# Fitting a nanobody to a carrier domain of tyrocidine synthase 3

A phenylalanine is the lone aromatic residue in a site of helices and loops on the carrier domain of tyrocidine synthase 3, from Brevibacillus parabrevis. The binder is a nanobody. All structures and binding effects described here are computed, and none is measured.

Target sequence: APRNEWEAKLAAIWESVLGVEPIGVHDHFFELGGHSLKAMHVISLLQRSFQVDVPLKVLFESPTIAGLAPLVAAAR

Starting nanobody: EVQLVESGGGLVQAGGSLGLSCSASGLTFSLYRMGWYRQAPGKQREFVARIFDPEIINYADTVKGRFTISRDNAKNTVYLQMNSLKPEDTAVYYCSSRFYDLPPYWGQGTLVTVSS

Backbone model:
């Protein structure tokens, strides 16, 4: 069974943007090759695919899927 | 029990087109990343395309611009439209489904042969 829908959605976005799979929930976005332009792409995909508006700074402050998922869930 | 069933494979002339489909059962389809991989004789299985959502799609460089992946969540089906086919596209094409970091499920494969 799915452990966390938002973790699955974020992993799909990160894998698409970073070109790396699989991504663990504690892997660091910027250590996997992320940078500001890719981070903006992540935020854009959250809006386009799931209608969730998250400030870019939230990804910088919480750069793992485990840290980011509850913040994204709360922002809905 | 998860089952993935591919269809649409066959023989096609170089430059031609072919559409593959993969029907999935036994899963909550919308939560799974669906994909296509291929394996030519004597080679390792290689990534072709994957889709989670219409805005979350990736292609191998060798197929960009020629292949289009799509999914219909109402029909639990993923598709691969292959255009401008080349002999090097000849392979067994496998449907895959993956939930997050769990091991993927695989279909049985469908053979695509592109003649020159």
């Amino acid at each position: 069974a799915p452990r966390n829908e938002w973790e699955a959605k974020l992993a799909a976005i990160w894998e698409s943007v970073l070109g790396v799979e699989p991504i663990g929930v504690h892997d660091h976005f910027f250590e996997l090759g992320g940078h500001s332009l890719k981070a903006m792409h992540v935020i854009s995909l959250l809006q386009r695919s799931f209608q969730v508006d998250v400030p870019l700074k939230v990804l910088f402050e919480s750069p793992t899927i485990a840290g980011l998922a509850p913040l994204v869930a709360a922002a809905r | 029990e998860v089952q993935l069933v591919e269809s649409g494979g066959g023989l096609v002339q170089a430059g031609g087109s072919l559409g593959l489909s993969c029907s999935a059962s036994g899963l909550t389809f919308s939560l799974y990343r669906m994909g296509w991989y291929r394996q030519a004789p004597g080679k390792q299985r290689e990534f072709v395309a994957r889709i989670f959502d219409p805005e979350i799609i990736n292609y191998a460089d060798t197929v960009k611009g020629r292949f289009t992946i799509s999914r219909d969540n109402a029909k639990n089906t993923v598709y691969l439209q292959m255009n401008s086919l080349k002999p090097e596209d000849t392979a067994v094409y496998y449907c895959s489904s993956r939930f997050y970091d769990l091991p993927p499920y695989w279909g049985q494969g469908t053979l695509v042969t592109v003649s020159s």

Numbering runs sequentially along each chain, without an antibody scheme. Changes are always in the nanobody. Each candidate is built from and compared with the reference, the best design so far.

## 1. F52I + I56A

What happens when two hydrophobic CDR2 residues shrink? The candidate comes out behind in the prediction. In the reference, F52 rests against target K9, A12 and F50, and I56 against target A12, I13 and F50. Smaller side chains may leave this patch underfilled, but the candidate has no reliable pose, and the two changes cannot be separated.

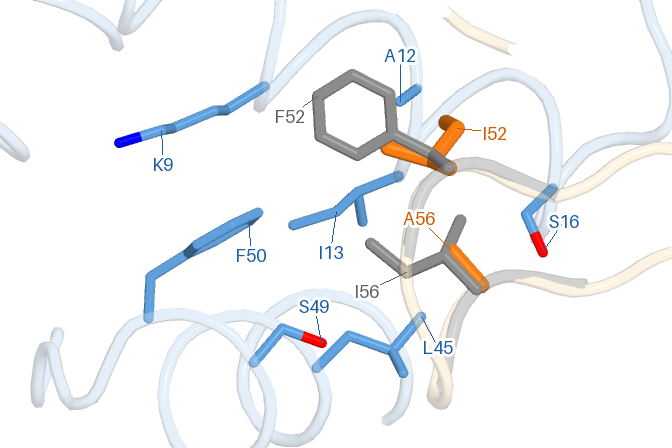
F52I + I56A overlaid on the reference pose near target A12, I13 and F50, with old side chains gray, new ones orange and target residues blue. Dashes in these pictures mark polar contacts in a single prediction; only those that persist from model to model count as bonds in the text.

## 2. L31H

How does histidine fare at CDR1 position 31? Predicted affinity falls. The leucine lies against target E5, probably along its carbon stem, which a polar ring may cover less well. The histidine's own contacts are uncertain.

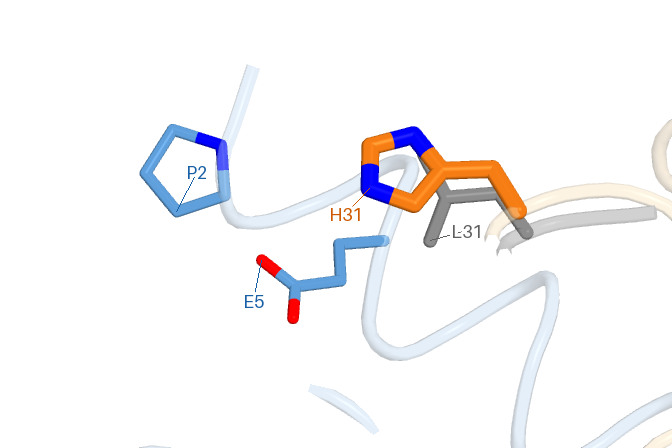
L31H beside target P2 and E5.

## 3. R33L + Y100M

What follows from replacing a CDR1 charge and a CDR3 ring? The pair is predicted to boost binding greatly. R33 forms salt bridges with target E15 and E21, which leucine only grazes. Y100 contacts target A8, A11 and V25 and hydrogen-bonds to the V25 backbone, whereas methionine lies against target E7 and A8. Nanobody D101 also gains contact with target P22.

Nanobody R50 and R98 already serve the same glutamates, so R33 may be surplus, though neither change can be credited alone. This candidate becomes the reference.

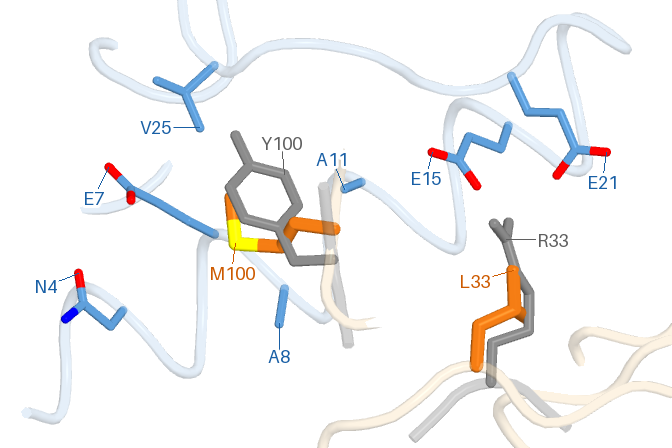
R33L + Y100M with target E7, A8, A11, E15, E21 and V25.

## 4. R50L

What does leucine do in place of the CDR2 arginine? Predicted affinity falls sharply, and no dependable pose emerges. Leucine cannot replace the salt bridge from R50 to target E21, which suggests that this position needs a positive charge.

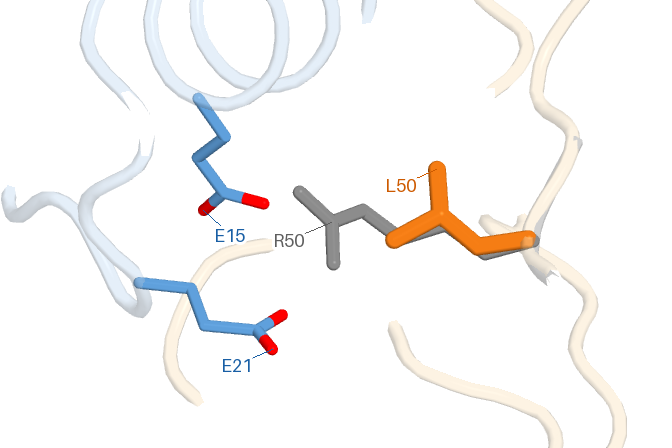
R50L overlaid on the reference pose near target E15 and E21.

## 5. D53T + M100F

How do threonine in CDR2 and phenylalanine in CDR3 fare together? The predicted effect is strongly negative. D53 touches and hydrogen-bonds to target S49, while M100 lies along target E7 and A8. The changes remove a charge at one spot and add a rigid ring at the other. Without a trustworthy pose, the contacts cannot say which matters.

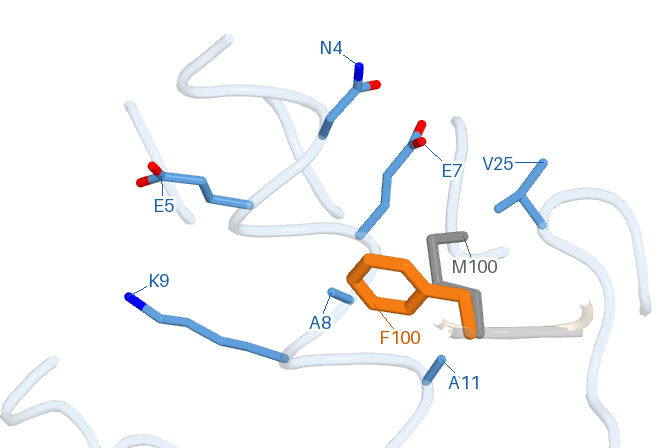
M100F overlaid on the reference pose near target E7, A8 and A11.

## 6. D53N + I56L

What about two close chemical relatives in CDR2? They come out far behind in the prediction, with their placement unresolved. Asparagine could in principle keep the hydrogen bond from D53 to target S49. Leucine branches differently from isoleucine and may fit target A12, I13 and F50 less well, but it is not tested alone.

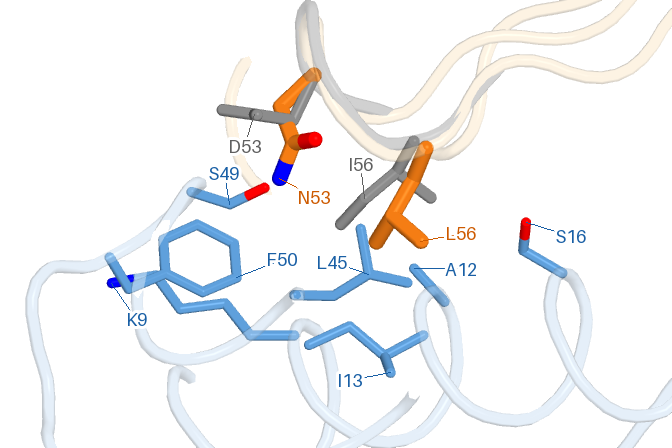
D53N + I56L overlaid on the reference pose near target A12, I13, S49 and F50.

## 7. L31H + I56H

What if histidines replace two aliphatic residues? The pair is predicted to diminish binding greatly, and the pose is uncertain. Polar rings displace both the leucine on target E5 and the isoleucine on target A12, I13 and F50. L31H is already unfavorable in candidate 2, and histidine at 56 plausibly suits its hydrophobic surroundings poorly too.

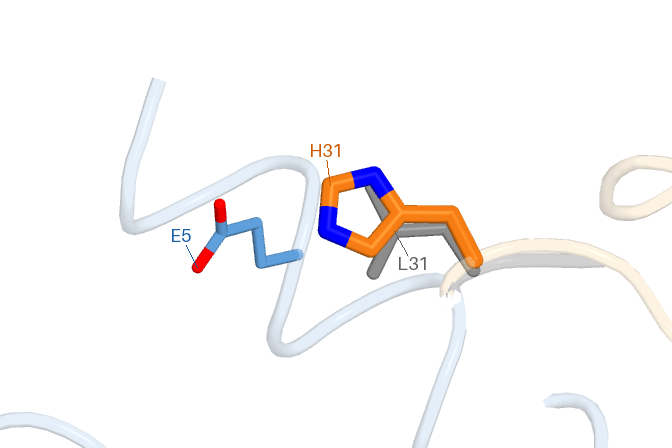
L31H overlaid on the reference pose beside target E5.

## 8. R50K

How does lysine compare with arginine at position 50? Predicted affinity rises. Arginine pairs with target E21, while lysine forms salt bridges with both E15 and E21. Its compact charged tip seems to fit better between the glutamates, consistent with the need for charge suggested by R50L. The reference now includes K50.

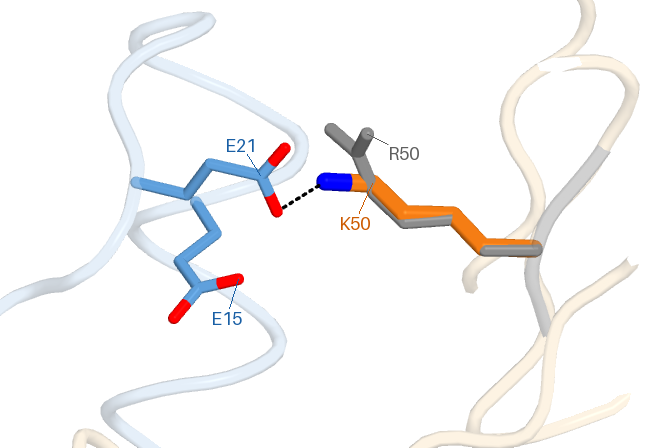
R50K with target E15 and E21.

## 9. D53G

What happens with no side chain at position 53? The candidate lands far behind in the prediction. Aspartate touches and hydrogen-bonds to target S49, whereas glycine makes no lasting contact with the target. Losing that anchor is a likely cause, and glycine may also loosen CDR2.

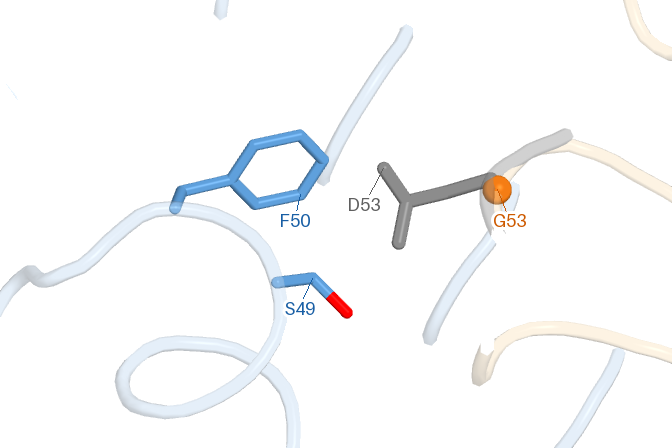
D53G near target S49 and F50.

## 10. E55D + I56T

What comes of trimming two CDR2 neighbors? Predicted affinity drops steeply, and no pose is well supported. E55 lies against target R48 and forms a salt bridge with it, which the shorter aspartate may struggle to reach. Threonine brings a hydroxyl to the hydrophobic patch that I56 covers. Either change could be responsible.

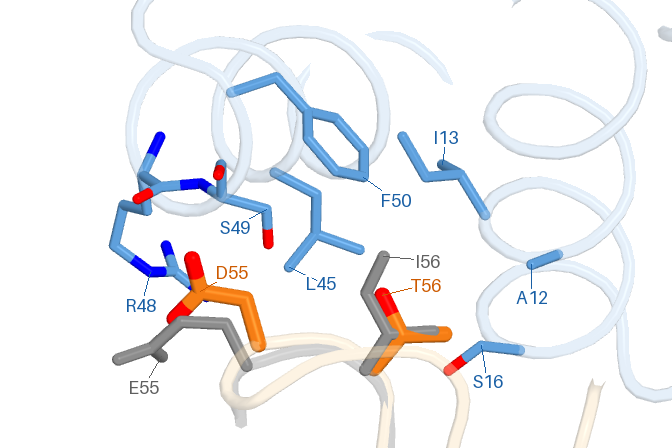
E55D + I56T overlaid on the reference pose near target I13, R48 and F50.

## 11. I56V + N58Q

What if one CDR2 side chain loses a carbon and another gains one? The predicted effect is heavily negative. Valine offers less surface to target A12, I13 and F50, and glutamine may overshoot target S16, which N58 touches and hydrogen-bonds to. With the pose in doubt, both explanations are tentative.

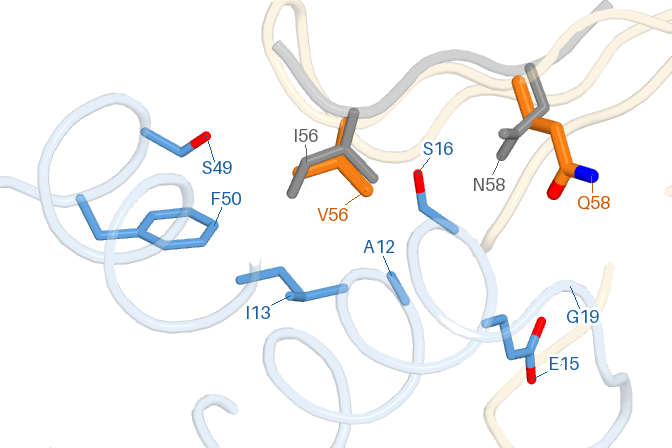
I56V + N58Q near target A12, I13, S16 and F50.

## 12. L33M + D53T

How does methionine at 33 work with threonine at 53? This pair comes out ahead in the prediction. L33 only brushes target E15, while the longer, flexible methionine settles on target A12. Threonine keeps the hydrogen bond and contact with target S49 and adds contact with target F50, plausibly through its methyl group.

Nearby, nanobody E55 trades its salt bridge with target R48 for a hydrogen bond to S49, and nanobody I56 shifts from target A12 to L45. Better hydrophobic coverage may explain the gain. D53T also appears in candidate 5, so its company evidently matters. Both changes enter the reference.

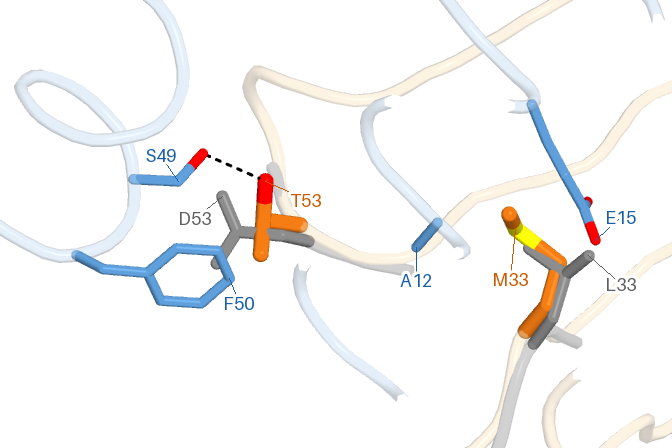
L33M + D53T with target A12, E15, S49 and F50.

## 13. T53D + D101G

What if aspartate returns to 53 while CDR3 position 101 becomes glycine? Predicted affinity falls a long way. Aspartate still bonds to target S49 but loses F50. Glycine only skims target P22 and I23, where D101 rests on P22.

Nanobody E55 swaps its bond to target S49 back for the R48 salt bridge, and I56 leaves target L45. New contacts from nanobody K50 to target E15 and from M100 to target A11 apparently fail to compensate. The loss cannot be assigned to one change.

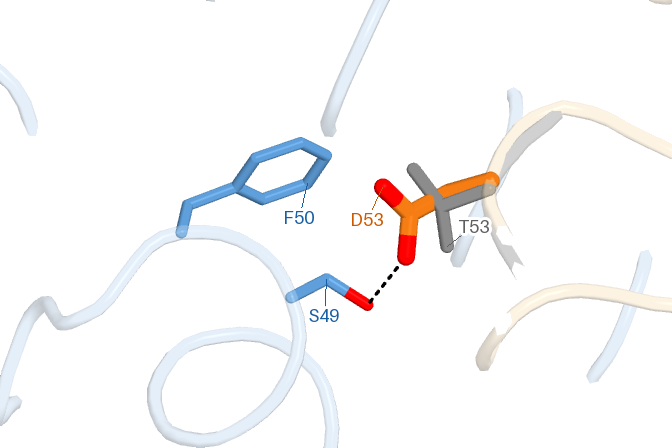
T53D beside target S49 and F50.

## 14. F99I + P104A

What do two smaller CDR3 residues do? The prediction is essentially unchanged. Isoleucine touches target A8 as phenylalanine does, and neither residue at 104 holds a contact with the target. Nanobody K50 and R98 pack more closely on target E15 and E21, respectively, with no net benefit. The reference stands.

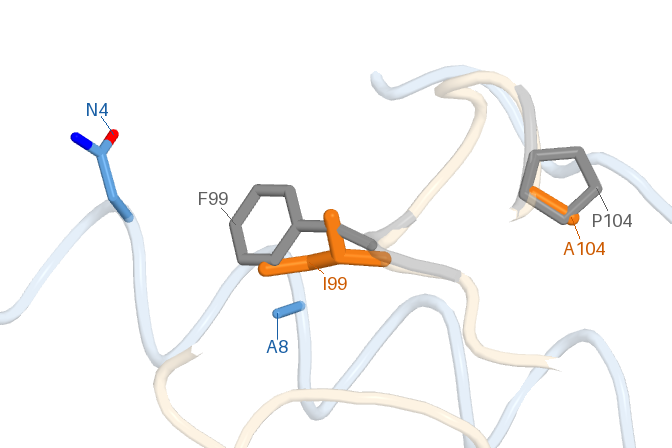
F99I + P104A with target N4 and A8.

## 15. I57F + M100W

What do larger rings in CDR2 and CDR3 bring? Predicted affinity stays about level. I57 only grazes target S16, while F57 makes a backbone hydrogen bond with it. Tryptophan keeps methionine's contacts with target E7 and A8, reaches A11, V25 and I65, and hydrogen-bonds to the I23 backbone. Nanobody K50 also packs against target E15.

However, nanobody N58 loses its hydrogen bond to target S16, and D101 leaves target P22. Gains and losses may cancel, and neither change is kept.

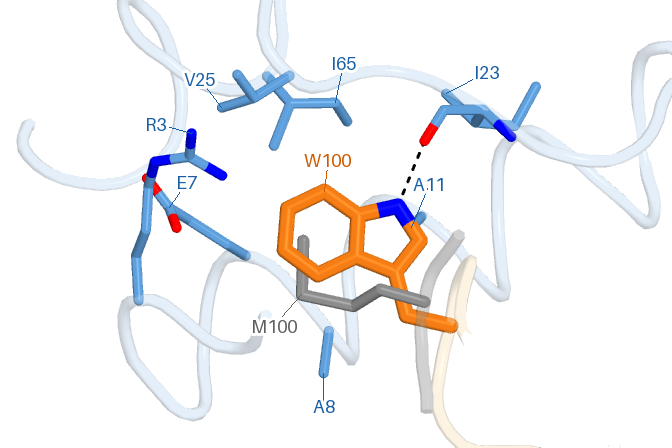
M100W with target E7, A8, A11, I23, V25 and I65.

## 16. F52L

How does leucine compare with phenylalanine at 52? It is predicted to diminish binding severely. The ring spans target K9, A12 and F50, while leucine retains only A12, and added contact between nanobody R98 and target E21 does not make up for it. The ring's breadth appears important, in line with candidate 1.

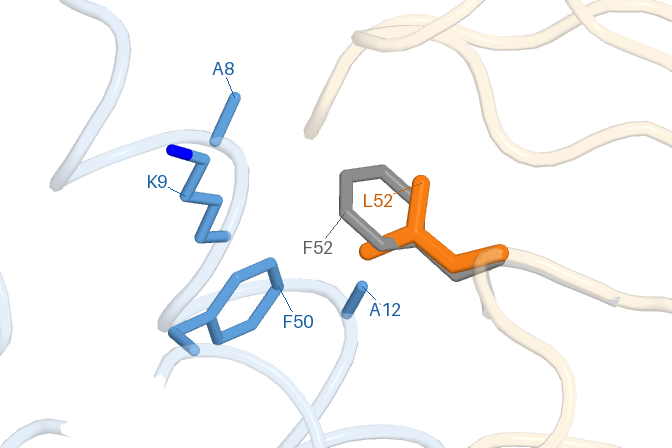
F52L with target K9, A12 and F50.

## 17. F99I

What does isoleucine at 99 do by itself? The predicted effect is roughly neutral. Both side chains rest on target A8, whose small methyl group seems not to need an aromatic partner. The reference keeps F99.

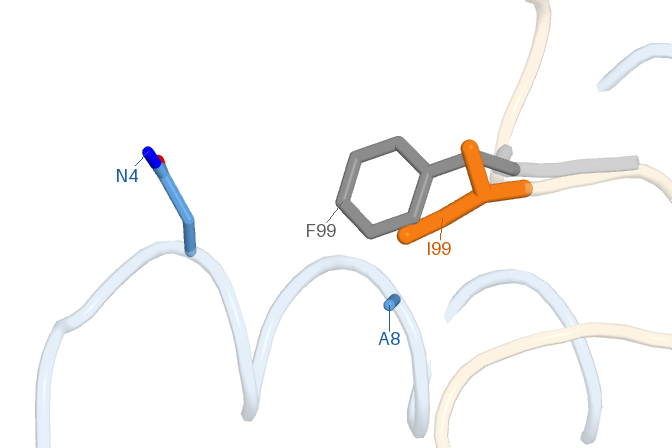
F99I near target N4 and A8.

## What the target wants from a binder

The best design is candidate 12, which carries R33M, R50K, D53T and Y100M. It comes out far ahead of the start in the prediction, with a confidently modelled interface.

Final nanobody: EVQLVESGGGLVQAGGSLGLSCSASGLTFSLYMMGWYRQAPGKQREFVAKIFTPEIINYADTVKGRFTISRDNAKNTVYLQMNSLKPEDTAVYYCSSRFMDLPPYWGQGTLVTVSS

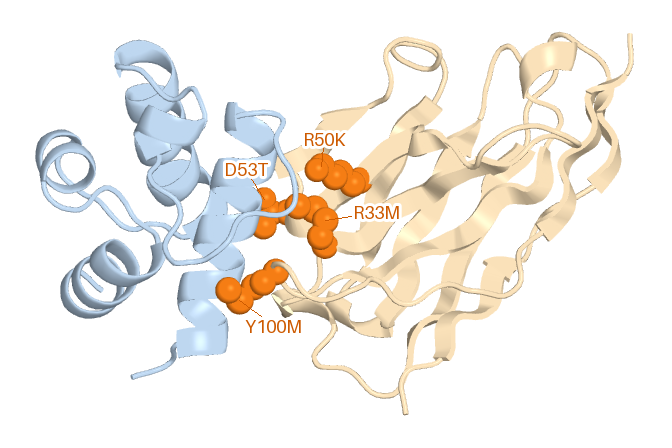
The final complex, with the target pale blue, the nanobody pale orange and side chains that differ from the start as orange spheres.

The predictions favor a hydrophobic center: an aromatic ring at nanobody position 52 over target K9, A12 and F50, isoleucine at 56 against target I13, L45 and F50, and methionine at 33 on target A12. Every replacement of I56 falls behind, though always alongside another change.

Target E15 and E21 call for positive partners, supplied by nanobody K50 and R98, with lysine preferred to arginine at 50. Along the polar edge, nanobody T53 and E55 hydrogen-bond to target S49, and N58 to target S16. Leucine at 31 covers target E5. In CDR3, M100 lies on target E7 and A8 and D101 on target P22, while position 99 accepts phenylalanine or isoleucine.

The predictions argue against histidine at 31, leucine at 50 or 52, and glycine at 53. They also give no reason to pursue added contacts that come at the cost of existing ones.